Mutating a minibinder against the repressor AcnR

Target, the HTH-type transcriptional repressor AcnR from Actinomycetes: MSSPTPERKGQRTRQRILSASRRVFAEVGYEKATIRGIAAAADVDKSSVIQYFGSKSNLFREAVSWTIPVEELTMPNPAETAENYLRGLLSGWAAEPNGPMAVLLRNSMTSEDALELLREQVTDHAVSSVAATIEQPDARLRAALLSAVLMGIASQRYLLQMPDLAAASDDEIVALMSPLLTALISGENA

Starting binder: SIPESEIPKSNKELEVAIMAKIFELQSDRNNGGILSPEARAELAEEIAQLKRAYEESKAAEASQ

Here is the predicted structure of the unmutated complex.
Amino acid sequence: MSSPTPERKGQRTRQRILSASRRVFAEVGYEKATIRGIAAAADVDKSSVIQYFGSKSNLFREAVSWTIPVEELTMPNPAETAENYLRGLLSGWAAEPNGPMAVLLRNSMTSEDALELLREQVTDHAVSSVAATIEQPDARLRAALLSAVLMGIASQRYLLQMPDLAAASDDEIVALMSPLLTALISGENA
Amino acid sequence: SIPESEIPKSNKELEVAIMAKIFELQSDRNNGGILSPEARAELAEEIAQLKRAYEESKAAEASQ
Repeated sequence: MSSPTPERKGQRTRQRILSASRRVFAEVGYEKATIRGIAAAADVDKSSVIQYFGSKSNLFREAVSWTIPVEELTMPNPAETAENYLRGLLSGWAAEPNGPMAVLLRNSMTSEDALELLREQVTDHAVSSVAATIEQPDARLRAALLSAVLMGIASQRYLLQMPDLAAASDDEIVALMSPLLTALISGENA
Repeated sequence: SIPESEIPKSNKELEVAIMAKIFELQSDRNNGGILSPEARAELAEEIAQLKRAYEESKAAEASQ
């Protein structure tokens, strides 16, 4: 562990609050979550939460903020890019069941603010970033479909725990879905 | 940068290493960006290095 500076100590405290807030938002939902409850879960004073984030709304927005590492996932071979998207999604969600996207999706079903934020993050960040790497016509629609498939697989498997998707192995899902996603990334239009 | 002797040689090990590094980068972003800009840049460079090794390993295997 490196020797902390004031900025590094503040970042660690911020991180604890973000992590705790994701657990609280997952357990009780955005609307029922309180700054006091989040402070207790993070083992900090309520004033620290307010100092770092200002409001529950600001805290939520930051807690559920996510990006796709598109440059790192992209390979010269589109089939390998598709596999990276699939494996990155599956392993990432398994490792962080209350990660930013999982919490945002869960709350979007009961909160208009969360739904609007989900729409913005998908449209402005995920779709735009992925589309920038697609040379085929209809790049934005292809990116949006890729996002829809990935979100559908992950949410049904991990959030909703639909029996067939929950029981399937990562390898089985990747084997069946990789050709389809490859076609979205690099296939010709008819 | 990763020392040459520490770069995995097999395609499977390279795939695992690349994805582990990508996950590390994404996890840092999800947790407020604890890594310094320099550490984040080094992580990105390590991913690029492993990807180049992967492409070279595939090319060597294909020519067998």

The site runs from target Gln15 and Arg22, across the stretch from Thr67 to Pro76, to the region from Glu80 to Pro100. The binder meets it with two helices and their connecting loop. All structures and effects of mutation here are computed, not measured. Each trial mutates the parent sequence, meaning the best binder so far.

Q: What's the likely effect of Arg29 to Tyr?

A: Likely a gain in binding. On the first helix, a salt bridge to target Glu72 gives way to ring packing against target Thr67. Binder Asn30 also gains contacts with target Trp66 and the Thr67 backbone, although binder Ser27 loses its hydrogen bond to target Glu96. Packing may be worth more here than a charge pair. Tyr29 joins the parent sequence.

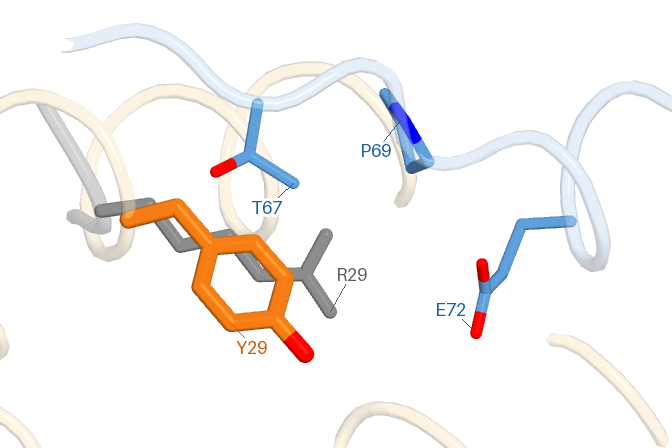
Arg29 to Tyr beside target Thr67, Pro69 and Glu72, with the old side chain gray, the new one orange and target residues blue. The close-ups each come from a single predicted structure, whose polar contacts are dashed; the text counts only contacts that most of the models share.

Q: Would Tyr54 to Leu change how the binder holds the target?

A: Yes, predicted binding is far weaker, with no reliable pose. From the second helix, Tyr54 lies against target Met75 and Glu80 and hydrogen-bonds to the latter. Leucine has neither the reach nor the hydroxyl, which probably explains the loss. Tyr54 stays.

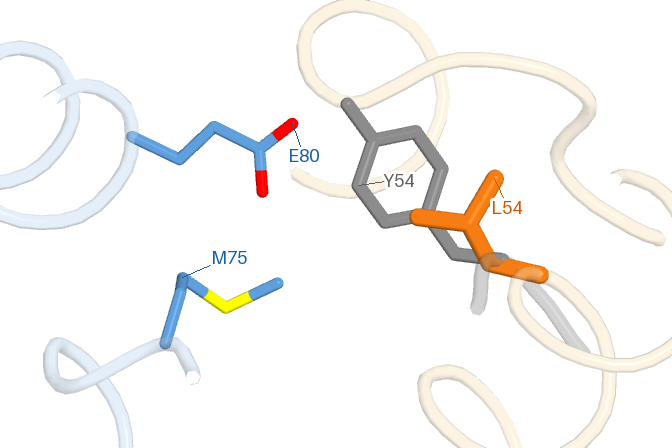
Tyr54 to Leu, overlaid on the parent's pose, with target Met75 and Glu80.

Q: True or false: Ser27 to Lys strengthens binding.

A: False; predicted binding is essentially unchanged. Lysine could pair with target Glu96, but like serine it only grazes that residue from the first helix. Binder Asn30 loses its Trp66 and Thr67 contacts on the target at no evident cost. Ser27 stays.

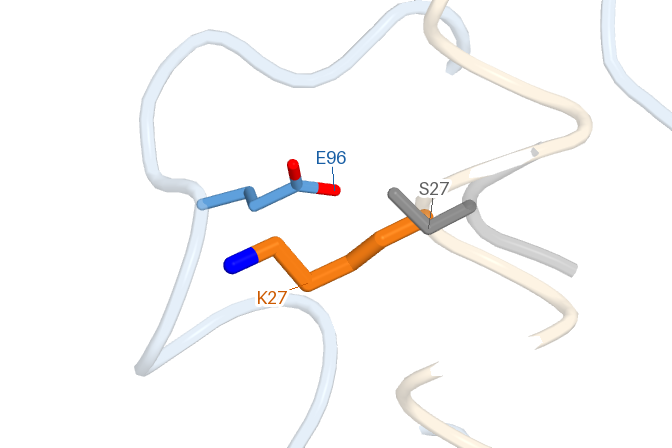
Ser27 to Lys beside target Glu96.

Q: What's the likely effect of Phe23 to Leu?

A: Likely a gain in binding. The first-helix phenylalanine rests on target Gly92 and Ala95, whereas leucine settles on Gly88 and Ser91. Binder Met19 gains packing on target Arg87 and Gly88, and binder Ser27 regains its bond to target Glu96. Glycines leave shallow hollows on a helix, and a compact nonpolar side chain may fit this one more closely. Leu23 is carried forward.

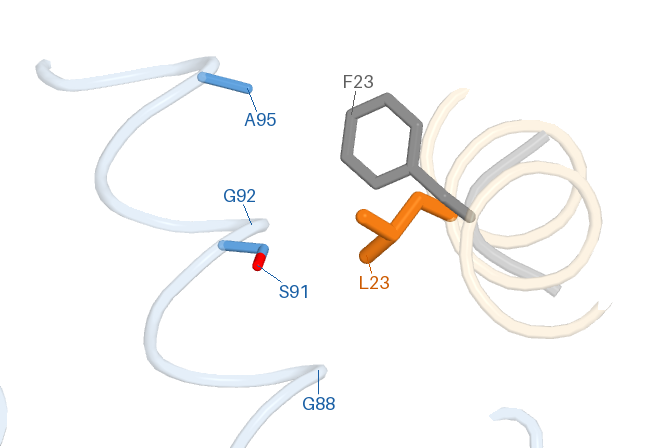
Phe23 to Leu with target Gly88, Ser91, Gly92 and Ala95.

Q: Would Glu15 to Arg make any difference to binding?

A: Yes, binding is predicted to be much weaker, and the binder finds no convincing placement. Glu15, on the first helix, sits near the like charge of target Glu83, so reversing it looks attractive. The contacts do not explain the loss. The parent sequence is kept.

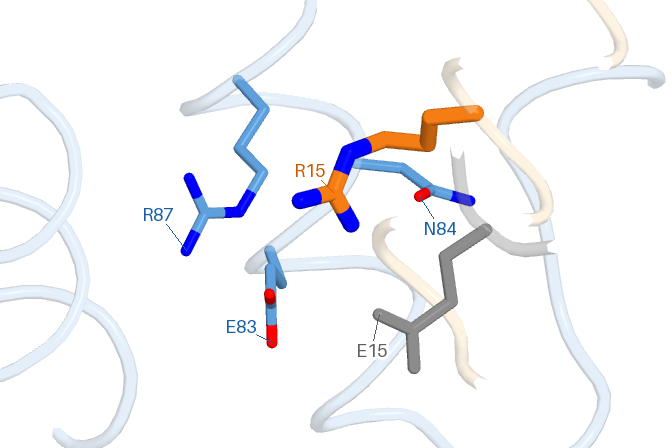
Glu15 to Arg, overlaid on the parent's pose, with target Glu83, Asn84 and Arg87.

Q: True or false: Leu23 to Ala with Glu55 to Asp strengthens binding.

A: False; predicted binding gets weaker. Ala23 no longer reaches target Gly88 and Ser91. On the second helix, Asp55 loses the packing on target Pro76 yet remains near the like charge of target Glu80. Binder Met19, Gln26 and Ser27 also shed contacts. Either shortening could be responsible, and neither is kept.

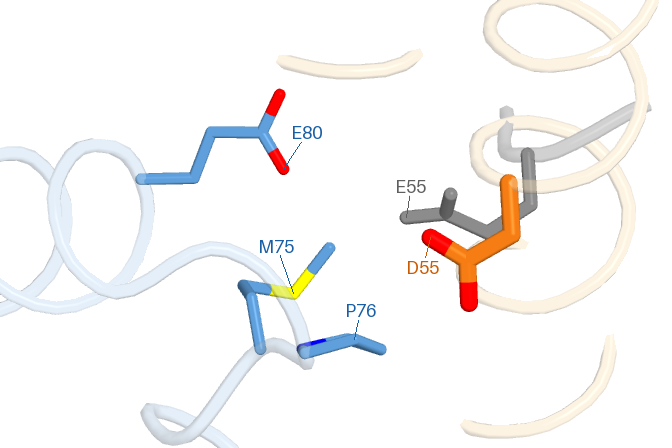
Glu55 to Asp with target Met75, Pro76 and Glu80.

Q: What's the likely effect of Asn30 to His with Lys51 to Tyr?

A: Likely a large loss in binding, with no dependable pose. Asn30, late in the first helix, hydrogen-bonds to target Arg22 and Thr67 and touches Trp66 and Pro100. Lys51, on the second helix, bonds to the backbone of target Glu71, Glu72 and Thr74. Rings may suit these polar networks poorly, but the two effects cannot be separated. Both mutations are dropped.

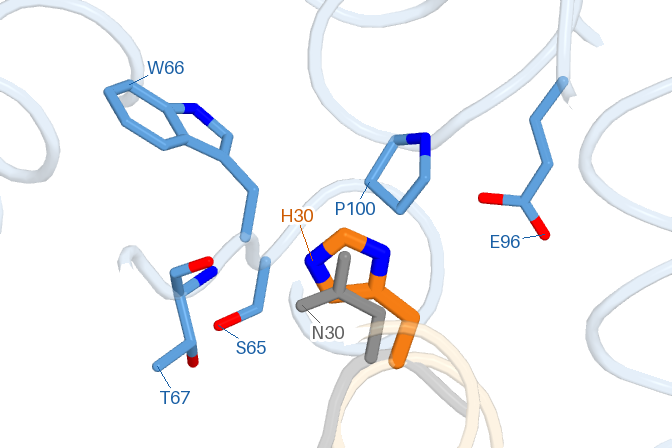
Asn30 to His with target Ser65, Trp66, Thr67, Glu96 and Pro100.

Q: Would Ile47 to Thr alter binding?

A: Yes, the prediction is weaker binding. Both side chains lie against target Glu72 from the second helix, though threonine offers less nonpolar surface. Binder Asn30 loses its contacts with target Trp66 and Thr67, but that was harmless with Lys27, so the cause is uncertain. Ile47 stays.

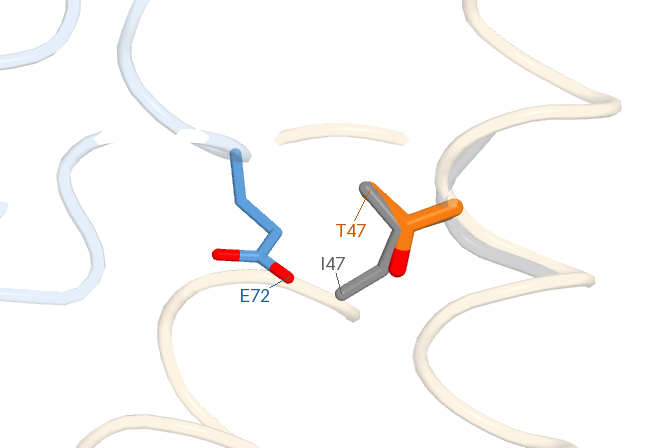
Ile47 to Thr beside target Glu72.

Q: True or false: Ile34 to Phe with Lys51 to Gln strengthens binding.

A: False; predicted binding gets much weaker. In the loop, Phe34 leaves target Gln15 for Gln11 and Arg14. Gln51 still touches target Met75 but bonds only to the Glu72 backbone, perhaps because a neutral amide cannot gather carbonyls as lysine's charged tip does. Binder Tyr54 also loses its packing on target Met75 and its bond to Glu80. Neither mutation can be blamed alone, and neither is kept.

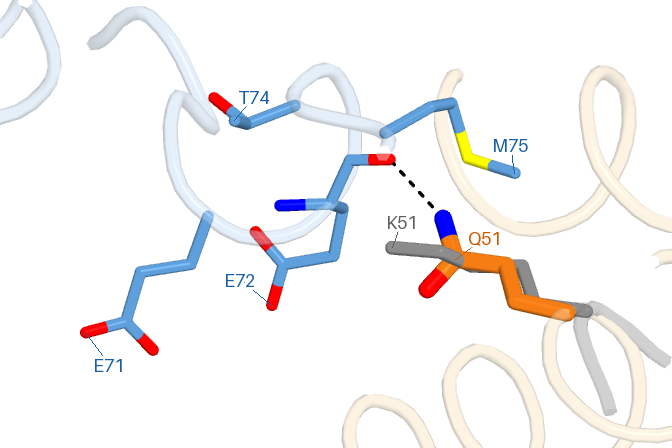
Lys51 to Gln with target Glu71, Glu72, Thr74 and Met75.

Q: What's the likely effect of Ser63 to Ala?

A: Likely no real change. At the far end of the second helix, neither residue makes lasting contact with the target. Ser63 stays.

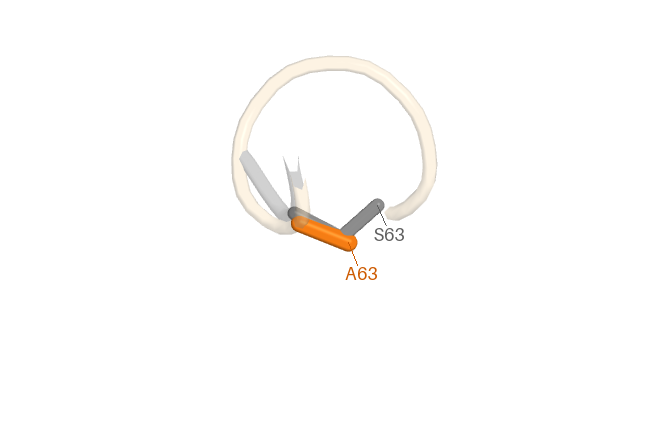
Ser63 to Ala, with no target residue close enough to draw.

Q: Would Gly33 to Tyr shift binding either way?

A: No, predicted binding is about the same. The loop glycine brushes target Gln11, and tyrosine merely brushes target Thr67. Binder Tyr29 gains target Pro69, while binder Asn30 trades target Trp66 and Thr67 for Glu96. The added ring seems to find little to hold. Gly33 stays.

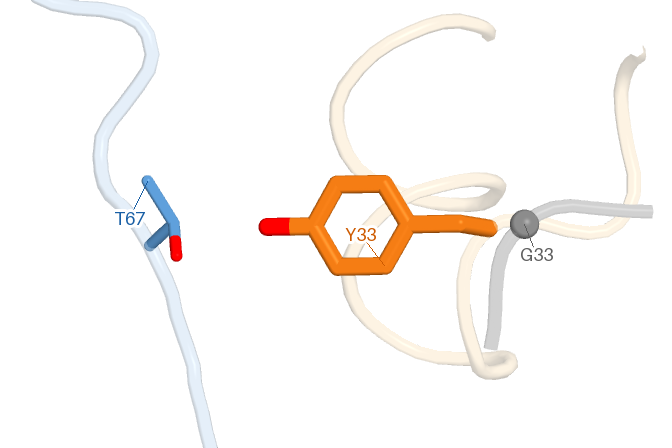
Gly33 to Tyr beside target Thr67.

Q: True or false: Glu15 to Arg with Ala44 to Lys strengthens binding.

A: True, predicted binding improves. Arg15 replaces repulsion from target Glu83 with a salt bridge, lies against Glu80 and hydrogen-bonds to Asn84. On the second helix, Lys44 only skims target Glu72, as alanine did. Positive charge plausibly suits this acidic surface, yet Arg15 alone fared badly on the same parent, and the contacts do not show why Lys44 changes that. Both join the parent sequence.

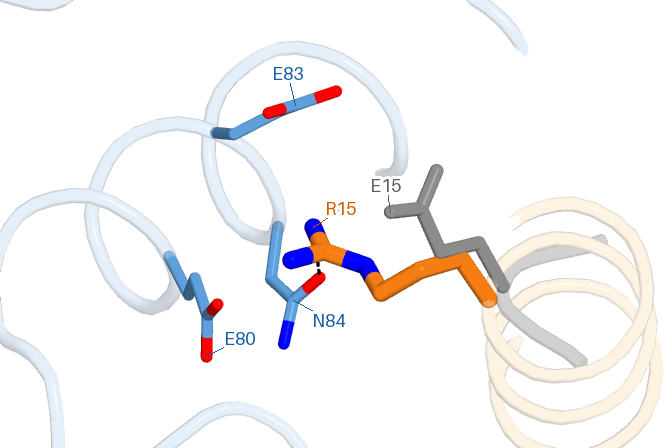
Glu15 to Arg with target Glu80, Glu83 and Asn84.

Q: What's the likely effect of Leu23 to Lys?

A: Likely a large loss in binding. Lysine abandons target Gly88 and Ser91 and touches Glu71 instead. Binder Arg15, Met19 and Ser27 each lose a contact too. A charged tip is probably unwelcome where leucine was packed. Leu23 stays.

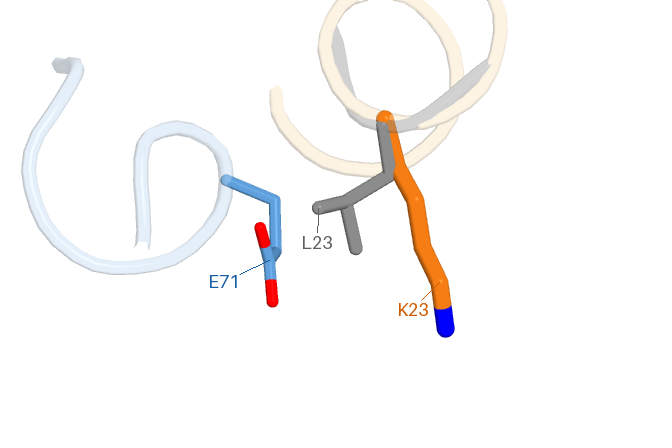
Leu23 to Lys beside target Glu71, with the old binder overlaid on the new pose.

Q: Would Ile34 to Leu affect binding?

A: Yes, modelled binding is far weaker, and no trustworthy pose emerges. Ile34 rests on target Gln15. Leucine is equally large but branches farther from the backbone, so the loop may depend on isoleucine's exact shape. Ile34 stays.

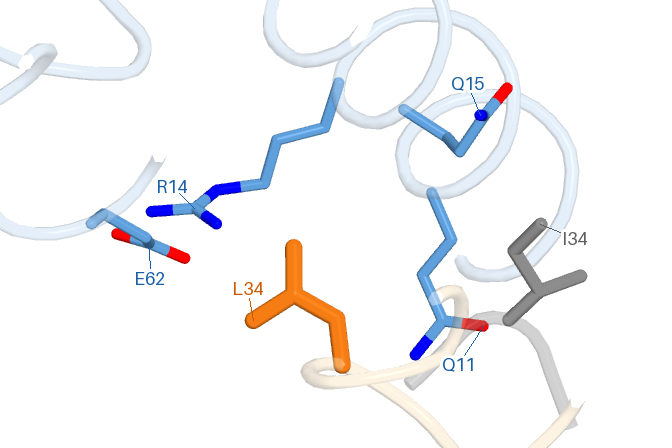
Ile34 to Leu, overlaid on the parent's pose, with target Gln11, Arg14, Gln15 and Glu62.

Q: True or false: Leu23 to Asn strengthens binding.

A: False; predicted binding gets much weaker, with the binder's placement uncertain. Asparagine is near leucine in size but polar, suggesting that the patch at target Gly88 and Ser91 needs nonpolar packing as well as bulk. Leu23 stays.

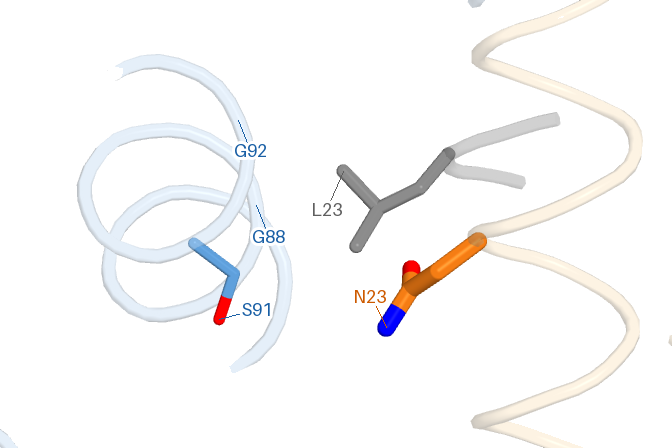
Leu23 to Asn, overlaid on the parent's pose, with target Gly88, Ser91 and Gly92.

The best design carries Arg15, Leu23, Tyr29 and Lys44, and is predicted to bind far better than the starting binder, with a confidently modelled interface.

Final binder: SIPESEIPKSNKELRVAIMAKILELQSDYNNGGILSPEARAELKEEIAQLKRAYEESKAAEASQ

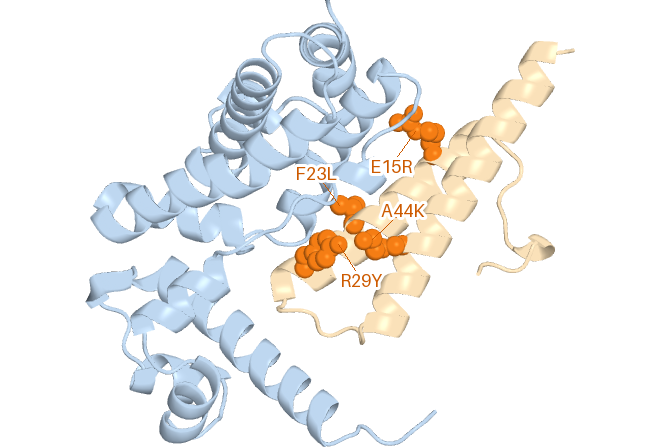
The final complex, with the target pale blue, the binder pale orange and side chains that differ from the start as orange spheres.

On the binder's first helix, the predictions favor a medium-sized nonpolar residue at 23 against target Gly88 and Ser91, and tyrosine at 29 against target Thr67 and Pro69. Arginine at 15, facing target Glu83, is favored only alongside Lys44. In the loop, they favor isoleucine at 34 against target Gln15. On the second helix, they favor Ile47 against target Glu72 and Tyr54 against target Met75 and Glu80. Binder Asn30 and Lys51 supply hydrogen-bond networks that look worth preserving, though neither was mutated alone.

The predictions argue against polar or charged residues at binder position 23, leucine at 34 or 54, and threonine at 47. The mutations tried at 27, 33 and 63 offer no predicted benefit.